Designing a minibinder against a PemK/MazF family toxin

The target is a type II toxin-antitoxin system PemK/MazF family toxin from an Actinomycetes bacterium.

Target sequence: MTMERGELFLAPFTYADLEGVKRRPVCAVSLSEFNRGPDVIVAMVTSSRARLQGPGLGDVLLSDWRSEGLLTASVVRTGRLQTMESRLLSARLGVLSERDAAVGGDALRGVLDLG

Starting binder sequence: MTREEGKEKIRRYIAEGRLLEAALVMSEIGAPNEQIKAAAQESEDPSLSPERREEARRKLRALLEQALMLEDDQ

Modelled complex:
């Protein structure tokens, strides 16, 4: 099954050292045709208090995180993108609601200066 | 048990595929979550097809890993 934009997964996300892999929520943002290949582009999803209380440019405070498969209030950071191999993703946690996906698309377009 | 001891047990249980045991420890050291409870119930629900139970088990694992990640952020 091809991954779709707006779907949420856990993925290994790189941080400062080599103490092993820590998995974090990510949101697929690439086109389904692109996702048919071995790669997917994802945006970081975080529940950090700093991002929840002070979202910056490109940060989307999710309105419907409960129904989207997240366990706590969360932010999609459309300025934190990573291409990764799709085989590294967990089973799907859920999918963004229509309104969260629309806000996310607008935020991503804005961060990338694509009009 | 301490939160750190609980997290270590959860990590081991997940690695061993003992997801229901991991879920019990998670509820003991953290806040219970209805999605974890529902996935756990579905993973063992004999009225569901084996395919549905396996799908619920995969979702339960992902939810437990997410919950463990959230405990590390505290």
């Amino acid at each position: 099954m091809t991954m779709e934009r707006g779907e949420l997964f856990l993925a290994p996300f790189t941080y400062a050292d080599l103490e092993g892999v820590k998995r974090r929520p990510v949101c697929a943002v690439s086109l389904s045709e692109f996702n048919r290949g071995p790669d997917v582009i994802v945006a970081m999803v975080t529940s950090s208090r700093a991002r929840l209380q002070g979202p910056g440019l490109g940060d989307v405070l999710l309105s419907d995180w409960r129904s989207e498969g997240l366990l706590t209030a969360s932010v999609v950071r459309t300025g934190r993108l990573q291409t990764m191999e799709s085989r590294l993703l967990s089973a799907r946690l859920g999918v963004l609601s229509e309104r969260d996906a629309a806000v996310g698309g607008d935020a991503l377009r804005g961060v990338l200066d694509l009009g | 048990m301490t939160r750190e001891e609980g997290k270590e047990k959860i990590r081991r249980y997940i690695a061993e595929g003992r997801l229901l045991e991991a879920a019990l420890v998670m509820s003991e050291i953290g806040a219970p979550n209805e999605q974890i409870k529902a996935a756990a119930q579905e993973s063992e629900d004999p009225s569901l097809s084996p395919e549905r139970r396996e799908e619920a088990r995969r979702k339960l694992r992902a939810l437990l890993e997410q919950a463990l990640m959230l405990e590390d952020d505290q």

Nothing here was tested in a laboratory: the structures and all effects on binding are computed predictions.

What happens when A62V/A67V puts two valines into helix 4 of the binder?

Result: The mutant is inferior by the score, and the starting sequence stays as the working design. The binder's Ala62 lies at the edge of contact with target Leu10, Ser90, Ala91 and Leu93, while its Ala67 grazes target Leu71. With both valines, no reliable binding arrangement is predicted. Valine is bulkier and less suited to helices than alanine, but either substitution could be responsible.

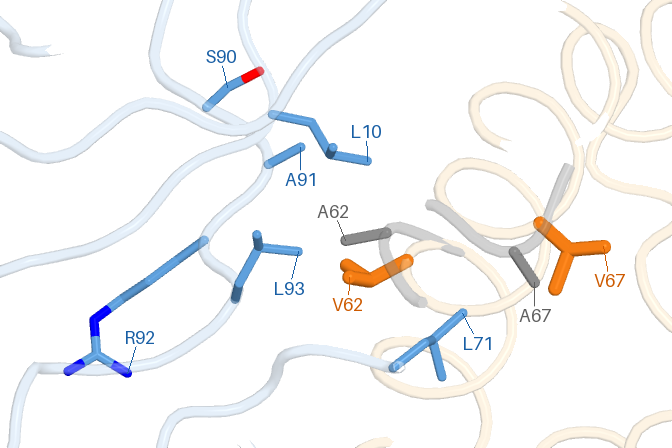
A62V/A67V near target Leu10, Leu71, Ala91 and Leu93, with old side chains in gray, new ones in orange and target residues in blue. Here and below, any dashes link polar atoms that lie close in one sampled model; a bond that most other predictions lack is treated as absent in the text.

How does the binder fare with Q66Y, also in helix 4?

Result: By the score it is far superior, and it becomes the working design. Gln66 packs against target Leu10, Leu70 and Leu71 and hydrogen-bonds to the backbone of Gly69 and Leu71. Tyr66 gives up the Gly69 bond, keeps the rest, and also reaches target Pro25 and Leu93. The binder's Lys59 and Leu63 now rest on Leu93 too. An aromatic ring probably covers this hydrophobic patch more fully than glutamine can.

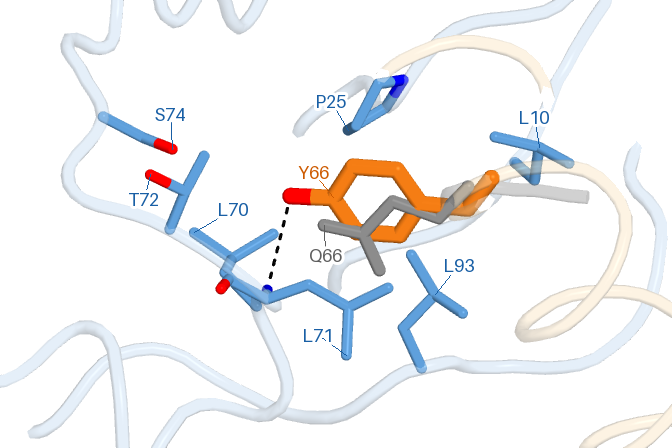
Q66Y with target Leu10, Pro25, Leu70, Leu71 and Leu93.

What does L63F do, one helical turn away?

Result: This mutant is superior by the score, so Phe63 joins Tyr66 in the working design. The binder's Leu63 lies against target Leu71 and Leu93, and phenylalanine keeps both while adding Gly69. Elsewhere, binder Gln35 loses its contact with target Gly69 and its hydrogen bond to the target's Leu70 backbone, and binder Lys59 loses a hydrogen bond to the Leu93 backbone. The broader nonpolar surface seems to outweigh these losses.

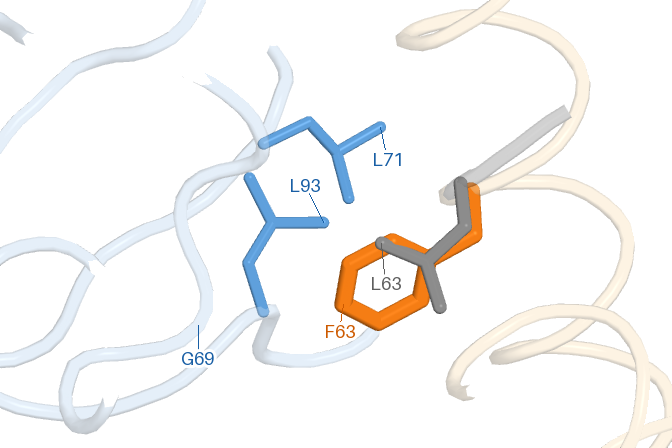
L63F with target Gly69, Leu71 and Leu93.

What if F63L/Y66E changes both of these helix 4 positions?

Result: The score rates the mutant far inferior, and the model cannot place it on the target with confidence. It removes the binder rings that cover target Leu71, Leu93 and their neighbours. Leu63 was compatible with a defined complex earlier, so suspicion falls mainly on Glu66, which would bring a negative charge into a patch of leucines.

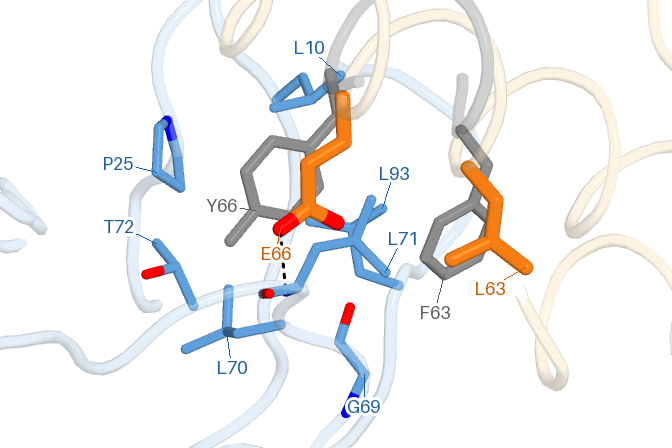
F63L/Y66E with target Leu10, Pro25, Leu70, Leu71 and Leu93.

How does I29F/F63L, which pairs a substitution in helix 2 with one in helix 4, compare?

Result: It is inferior by the score and is set aside. Binder position 29 makes no lasting target contact as either residue. Leu63 holds target Leu71 and Leu93 but loses Gly69, while binder Lys59 regains contact with Leu93. Giving up the ring at 63 could account for the drop, although an effect of Phe29 on the binder's fold cannot be excluded.

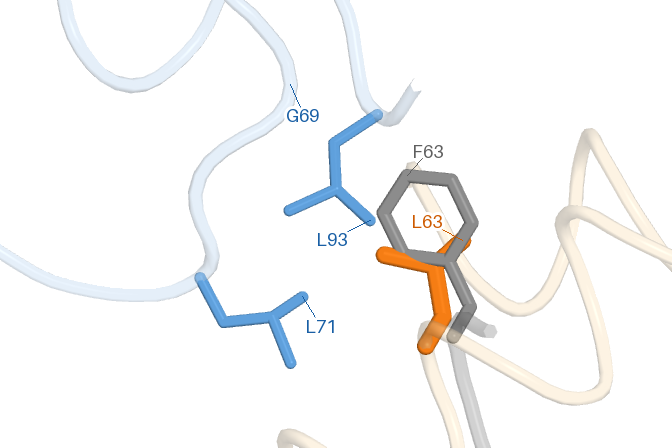
F63L with target Gly69, Leu71 and Leu93.

What comes of P32G/E54R, in a binder loop and in helix 4?

Result: The pair is superior by the score, and both substitutions enter the working design. Neither position touches the target consistently, before or after, so contacts do not explain the gain. Glycine loosens a loop and arginine reverses the charge at 54, but their contributions cannot be separated.

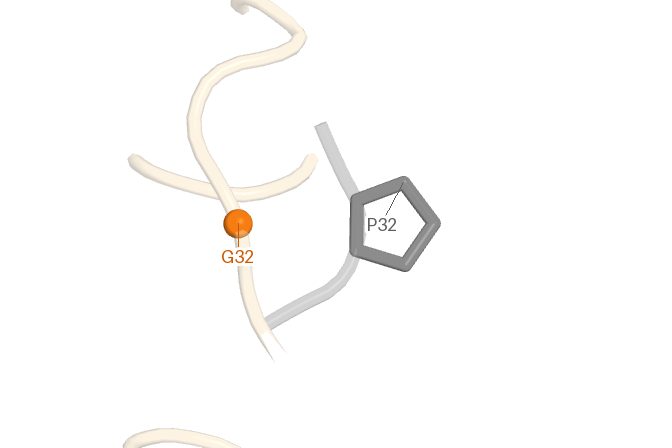
P32G, with no target residue close enough to be drawn.

What is the effect of N33T, in the same binder loop?

Result: By the score, the mutant is inferior. Asn33 rests against target Leu71 and so does Thr33, leaving no change in contacts to explain the difference. Asparagine may suit the local backbone shape better than threonine, which branches close to the main chain.

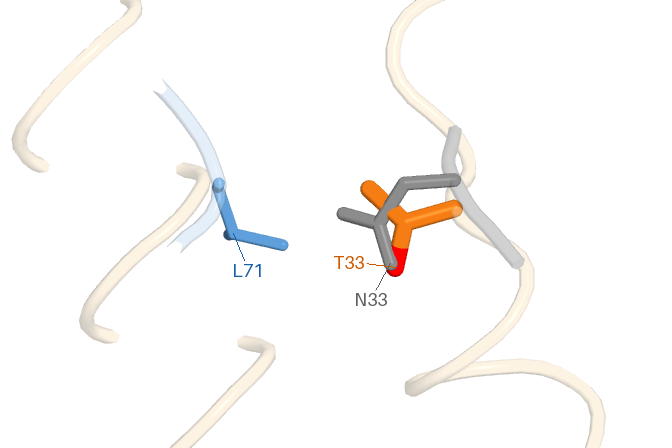
N33T with target Leu71.

What happens with I10A in the binder's helix 1?

Result: An inferior score leaves Ile10 in place. Neither isoleucine nor alanine has a steady contact with the target here. Any cost is presumably indirect, perhaps because the smaller side chain supports the binder's own helices less well.

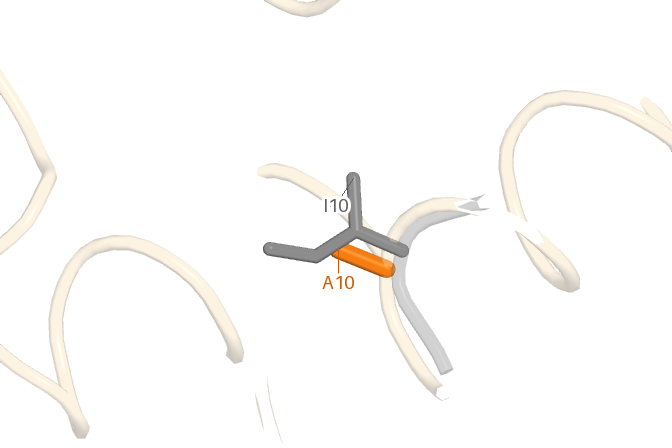
I10A, with no target residue close enough to be drawn.

How does the design respond to M69A in helix 4?

Result: It is far inferior by the score. The binder's Met69 lies across target Arg24 and Pro25, whereas Ala69 touches Lys22 instead, and the binder shifts on the target. Binder Gln35 gains a hydrogen bond to the target's Gly69 backbone and binder Glu65 packs against Arg23, but Phe63 loses target Leu71 and Tyr66 loses target Leu70. Methionine's long, flexible chain may help hold the helix where both rings fit.

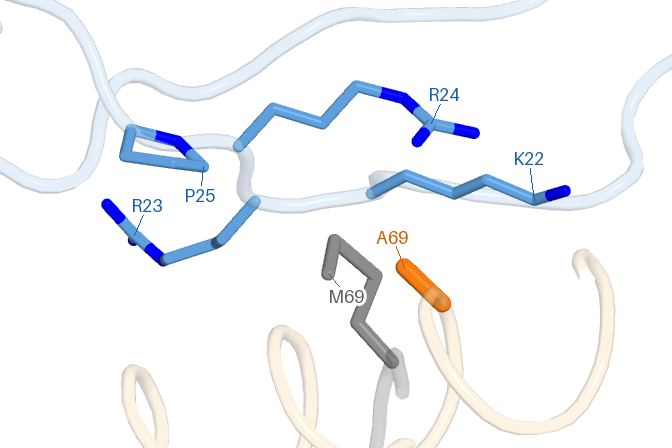
M69A with target Lys22, Arg23, Arg24 and Pro25.

What about N33L, a hydrophobic residue in the binder loop?

Result: The mutant is inferior to the working design by the score. Leu33 contacts target Leu71 just as Asn33 does, so pairing leucine with leucine brings no predicted benefit. As with threonine, the contacts offer no explanation, and the preference may lie in the loop's shape.

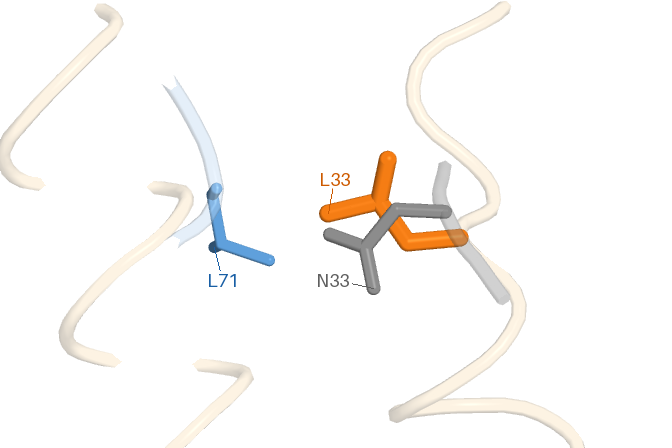
N33L with target Leu71.

What does A62R do in helix 4?

Result: The score marks it as far inferior. The binder's Ala62 only skims target Leu10, Ser90, Ala91 and Leu93, while Arg62 packs against Ala91. A long, charged side chain may be hard to accommodate beside this largely nonpolar surface. Together with the earlier valine mutant, this suggests that position 62 is best kept small.

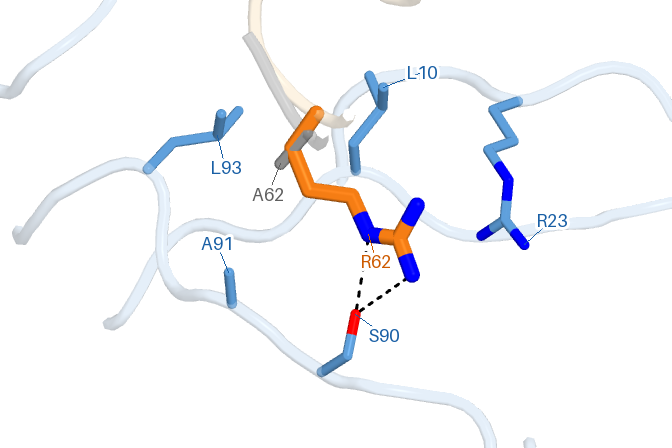
A62R with target Leu10, Arg23, Ser90, Ala91 and Leu93.

How does Q35N, in the binder's helix 3, turn out?

Result: It is inferior by the score. Gln35 and Asn35 both lie against target Leu71, so the contacts do not reveal why. Asparagine keeps the amide on a shorter chain, which might place it less favorably.

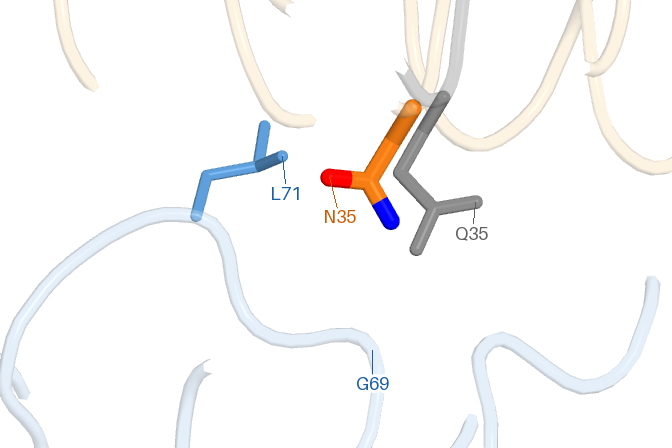
Q35N with target Gly69 and Leu71.

What follows when K59D reverses a charge in helix 4?

Result: By the score, this mutant is far inferior. The binder's Lys59 brushes target Ala91 and Arg92, and Asp59 packs against Ala91 as the interface rearranges. New contacts link binder Gln35 to the target's Gly69 backbone, Ala62 to target Arg23 and Phe63 to target Leu10. However, binder Phe63, Tyr66 and Met69 lose target Leu71, Leu70 and Pro25, respectively. That disturbed packing is a plausible cause, and having an arginine nearby evidently does not ensure that an acid will help.

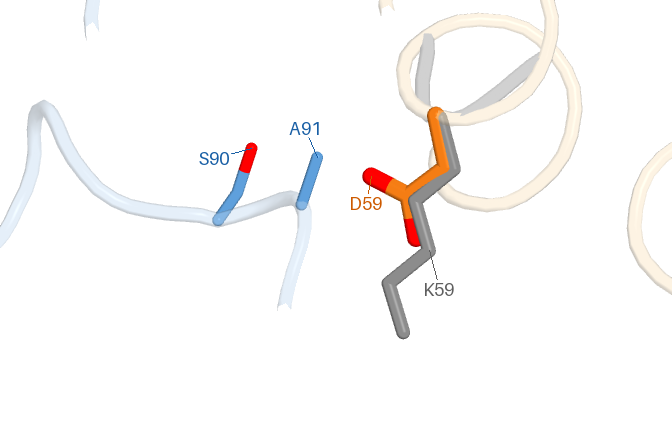
K59D with target Ser90 and Ala91, with the old binder laid onto the new pose.

What does F63L do on its own?

Result: The single mutant is inferior by the score. In the current working design, Phe63 spans target Leu71 and Leu93, while Leu63 reaches only Leu93. Binder Asn33 also loses Leu71, though binder Gln35 gains target Gly69. This agrees with the earlier comparison and suggests that the larger ring bridges the two leucines better.

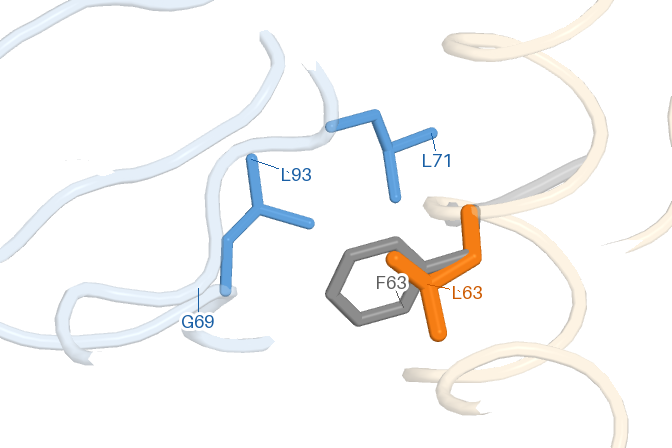
F63L with target Gly69, Leu71 and Leu93.

How does A15R/M69A, with substitutions in helices 1 and 4, perform?

Result: It is far inferior by the score. The binder's Ala15 has no regular target contact, and Arg15 only grazes target Glu19. Ala69 again trades target Arg24 and Pro25 for Lys22, with binder Glu65 packing against Arg23. M69A alone already caused a large drop, so it probably drives this one, and Arg15 does not rescue it.

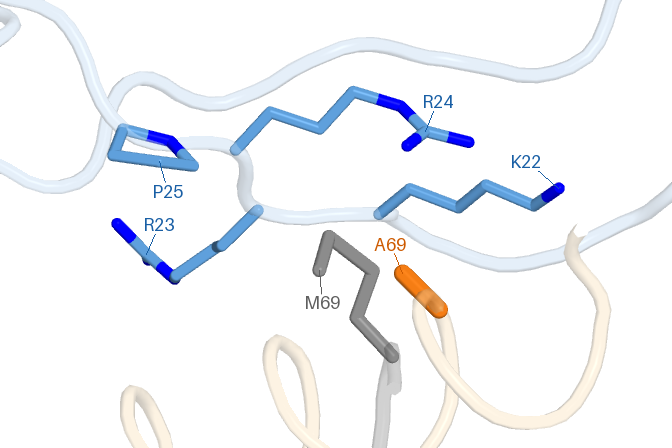
M69A with target Lys22, Arg23, Arg24 and Pro25.

What happens when Y66Q restores the starting residue at this helix 4 position?

Result: The mutant proves far inferior by the score. Gln66 hydrogen-bonds to the backbone of target Gly69 and Leu71 and touches target Leu70, Leu71 and Leu93, but it loses Leu10 and Pro25. Binder Gln35 adds hydrogen bonds to the backbone of target Leu70 and Leu71. Meanwhile, Phe63 loses target Leu93, binder Leu70 loses target Leu71, and the salt bridge from binder Glu65 to target Arg23 disappears. The extra hydrogen bonds apparently cannot replace the packing that tyrosine provides.

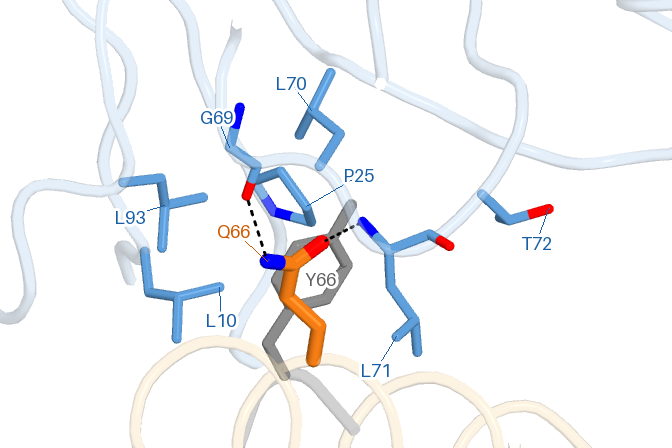
Y66Q with target Leu10, Pro25, Gly69, Leu70, Leu71 and Leu93.

What does Q35T change in helix 3?

Result: The two designs are about level by the score, and the working design keeps Gln35. Thr35 has no persistent target contact, and binder Asn33 also lets go of target Leu71. These peripheral contacts therefore seem to contribute little, and the earlier drop with asparagine is unlikely to be just a matter of length.

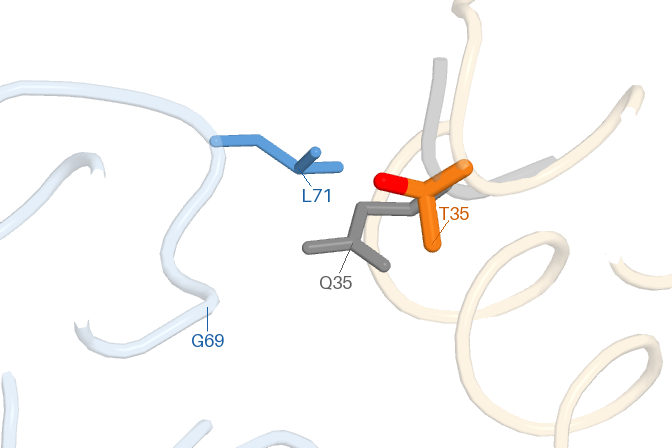
Q35T with target Gly69 and Leu71.

How does M69F, an aromatic substitution in helix 4, compare?

Result: The score finds it inferior. Phe69 packs against target Arg24 and Pro25, the same partners as binder Met69, and the drop is smaller than with alanine. Reaching these residues seems to matter, and a flexible chain may fit them better than a rigid ring.

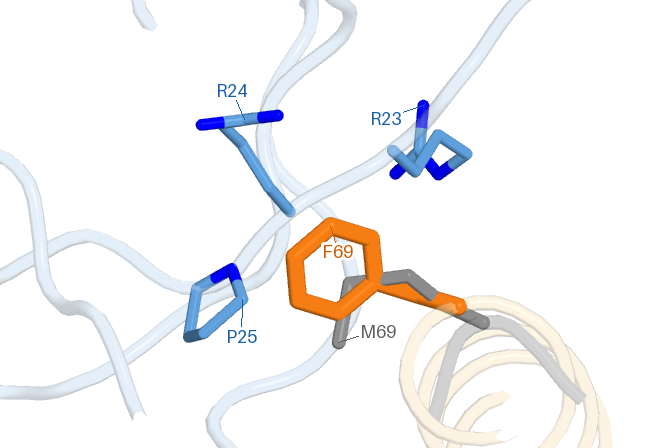
M69F with target Arg23, Arg24 and Pro25.

What is the outcome of F63N, a polar residue in helix 4?

Result: This mutant is inferior by the score and is not adopted. The binder's Phe63 covers target Leu71 and Leu93, whereas Asn63 makes only marginal contact with Leu93. Binder Ala62 settles against target Ala91, but that does not make up the difference. A short amide is probably too small and too polar to bridge the leucines.

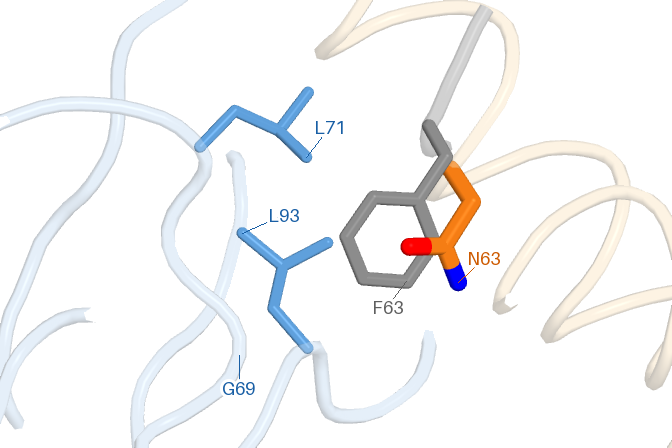
F63N with target Gly69, Leu71 and Leu93.

The best design overall carries P32G/E54R/L63F/Q66Y. It is far superior to the starting binder by the score, and its interface is predicted with confidence.

Final binder sequence: MTREEGKEKIRRYIAEGRLLEAALVMSEIGAGNEQIKAAAQESEDPSLSPERRREARRKLRAFLEYALMLEDDQ

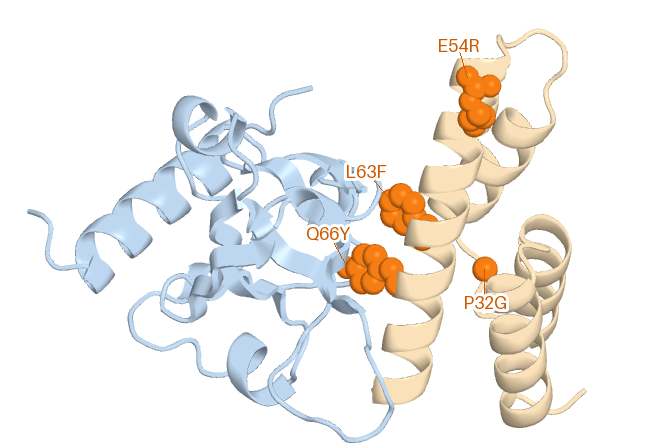
The whole final complex, with the target in pale blue, the binder in pale orange and side chains that differ from the start as orange spheres.

So what does this target want from a binder? The predictions favor large hydrophobic side chains along one face of helix 4. Tyrosine at binder position 66 is central, covering target Leu10, Pro25, Leu70, Leu71 and Leu93 while hydrogen-bonding to the Leu71 backbone. Phenylalanine at 63 bridges target Leu71 and Leu93, and flexible methionine at 69 lies across target Arg24 and Pro25. The modelled interface also includes a salt bridge from binder Glu65 to target Arg23, and binder Leu70 packing on target Leu71 and Thr72, though neither binder position was varied.

Around this core, the predictions favor keeping the binder's Ala62 small and retaining Lys59, Asn33 and Ile10, with glutamine or threonine at 35. Gly32 and Arg54 are favored as a pair, for reasons the contacts leave open. They argue against smaller side chains at 63, 66 or 69, a rigid ring at 69, arginine at 62, asparagine at 35, and an acid at 59 or, probably, 66. In these models, extra backbone hydrogen bonds do not compensate for lost hydrophobic packing.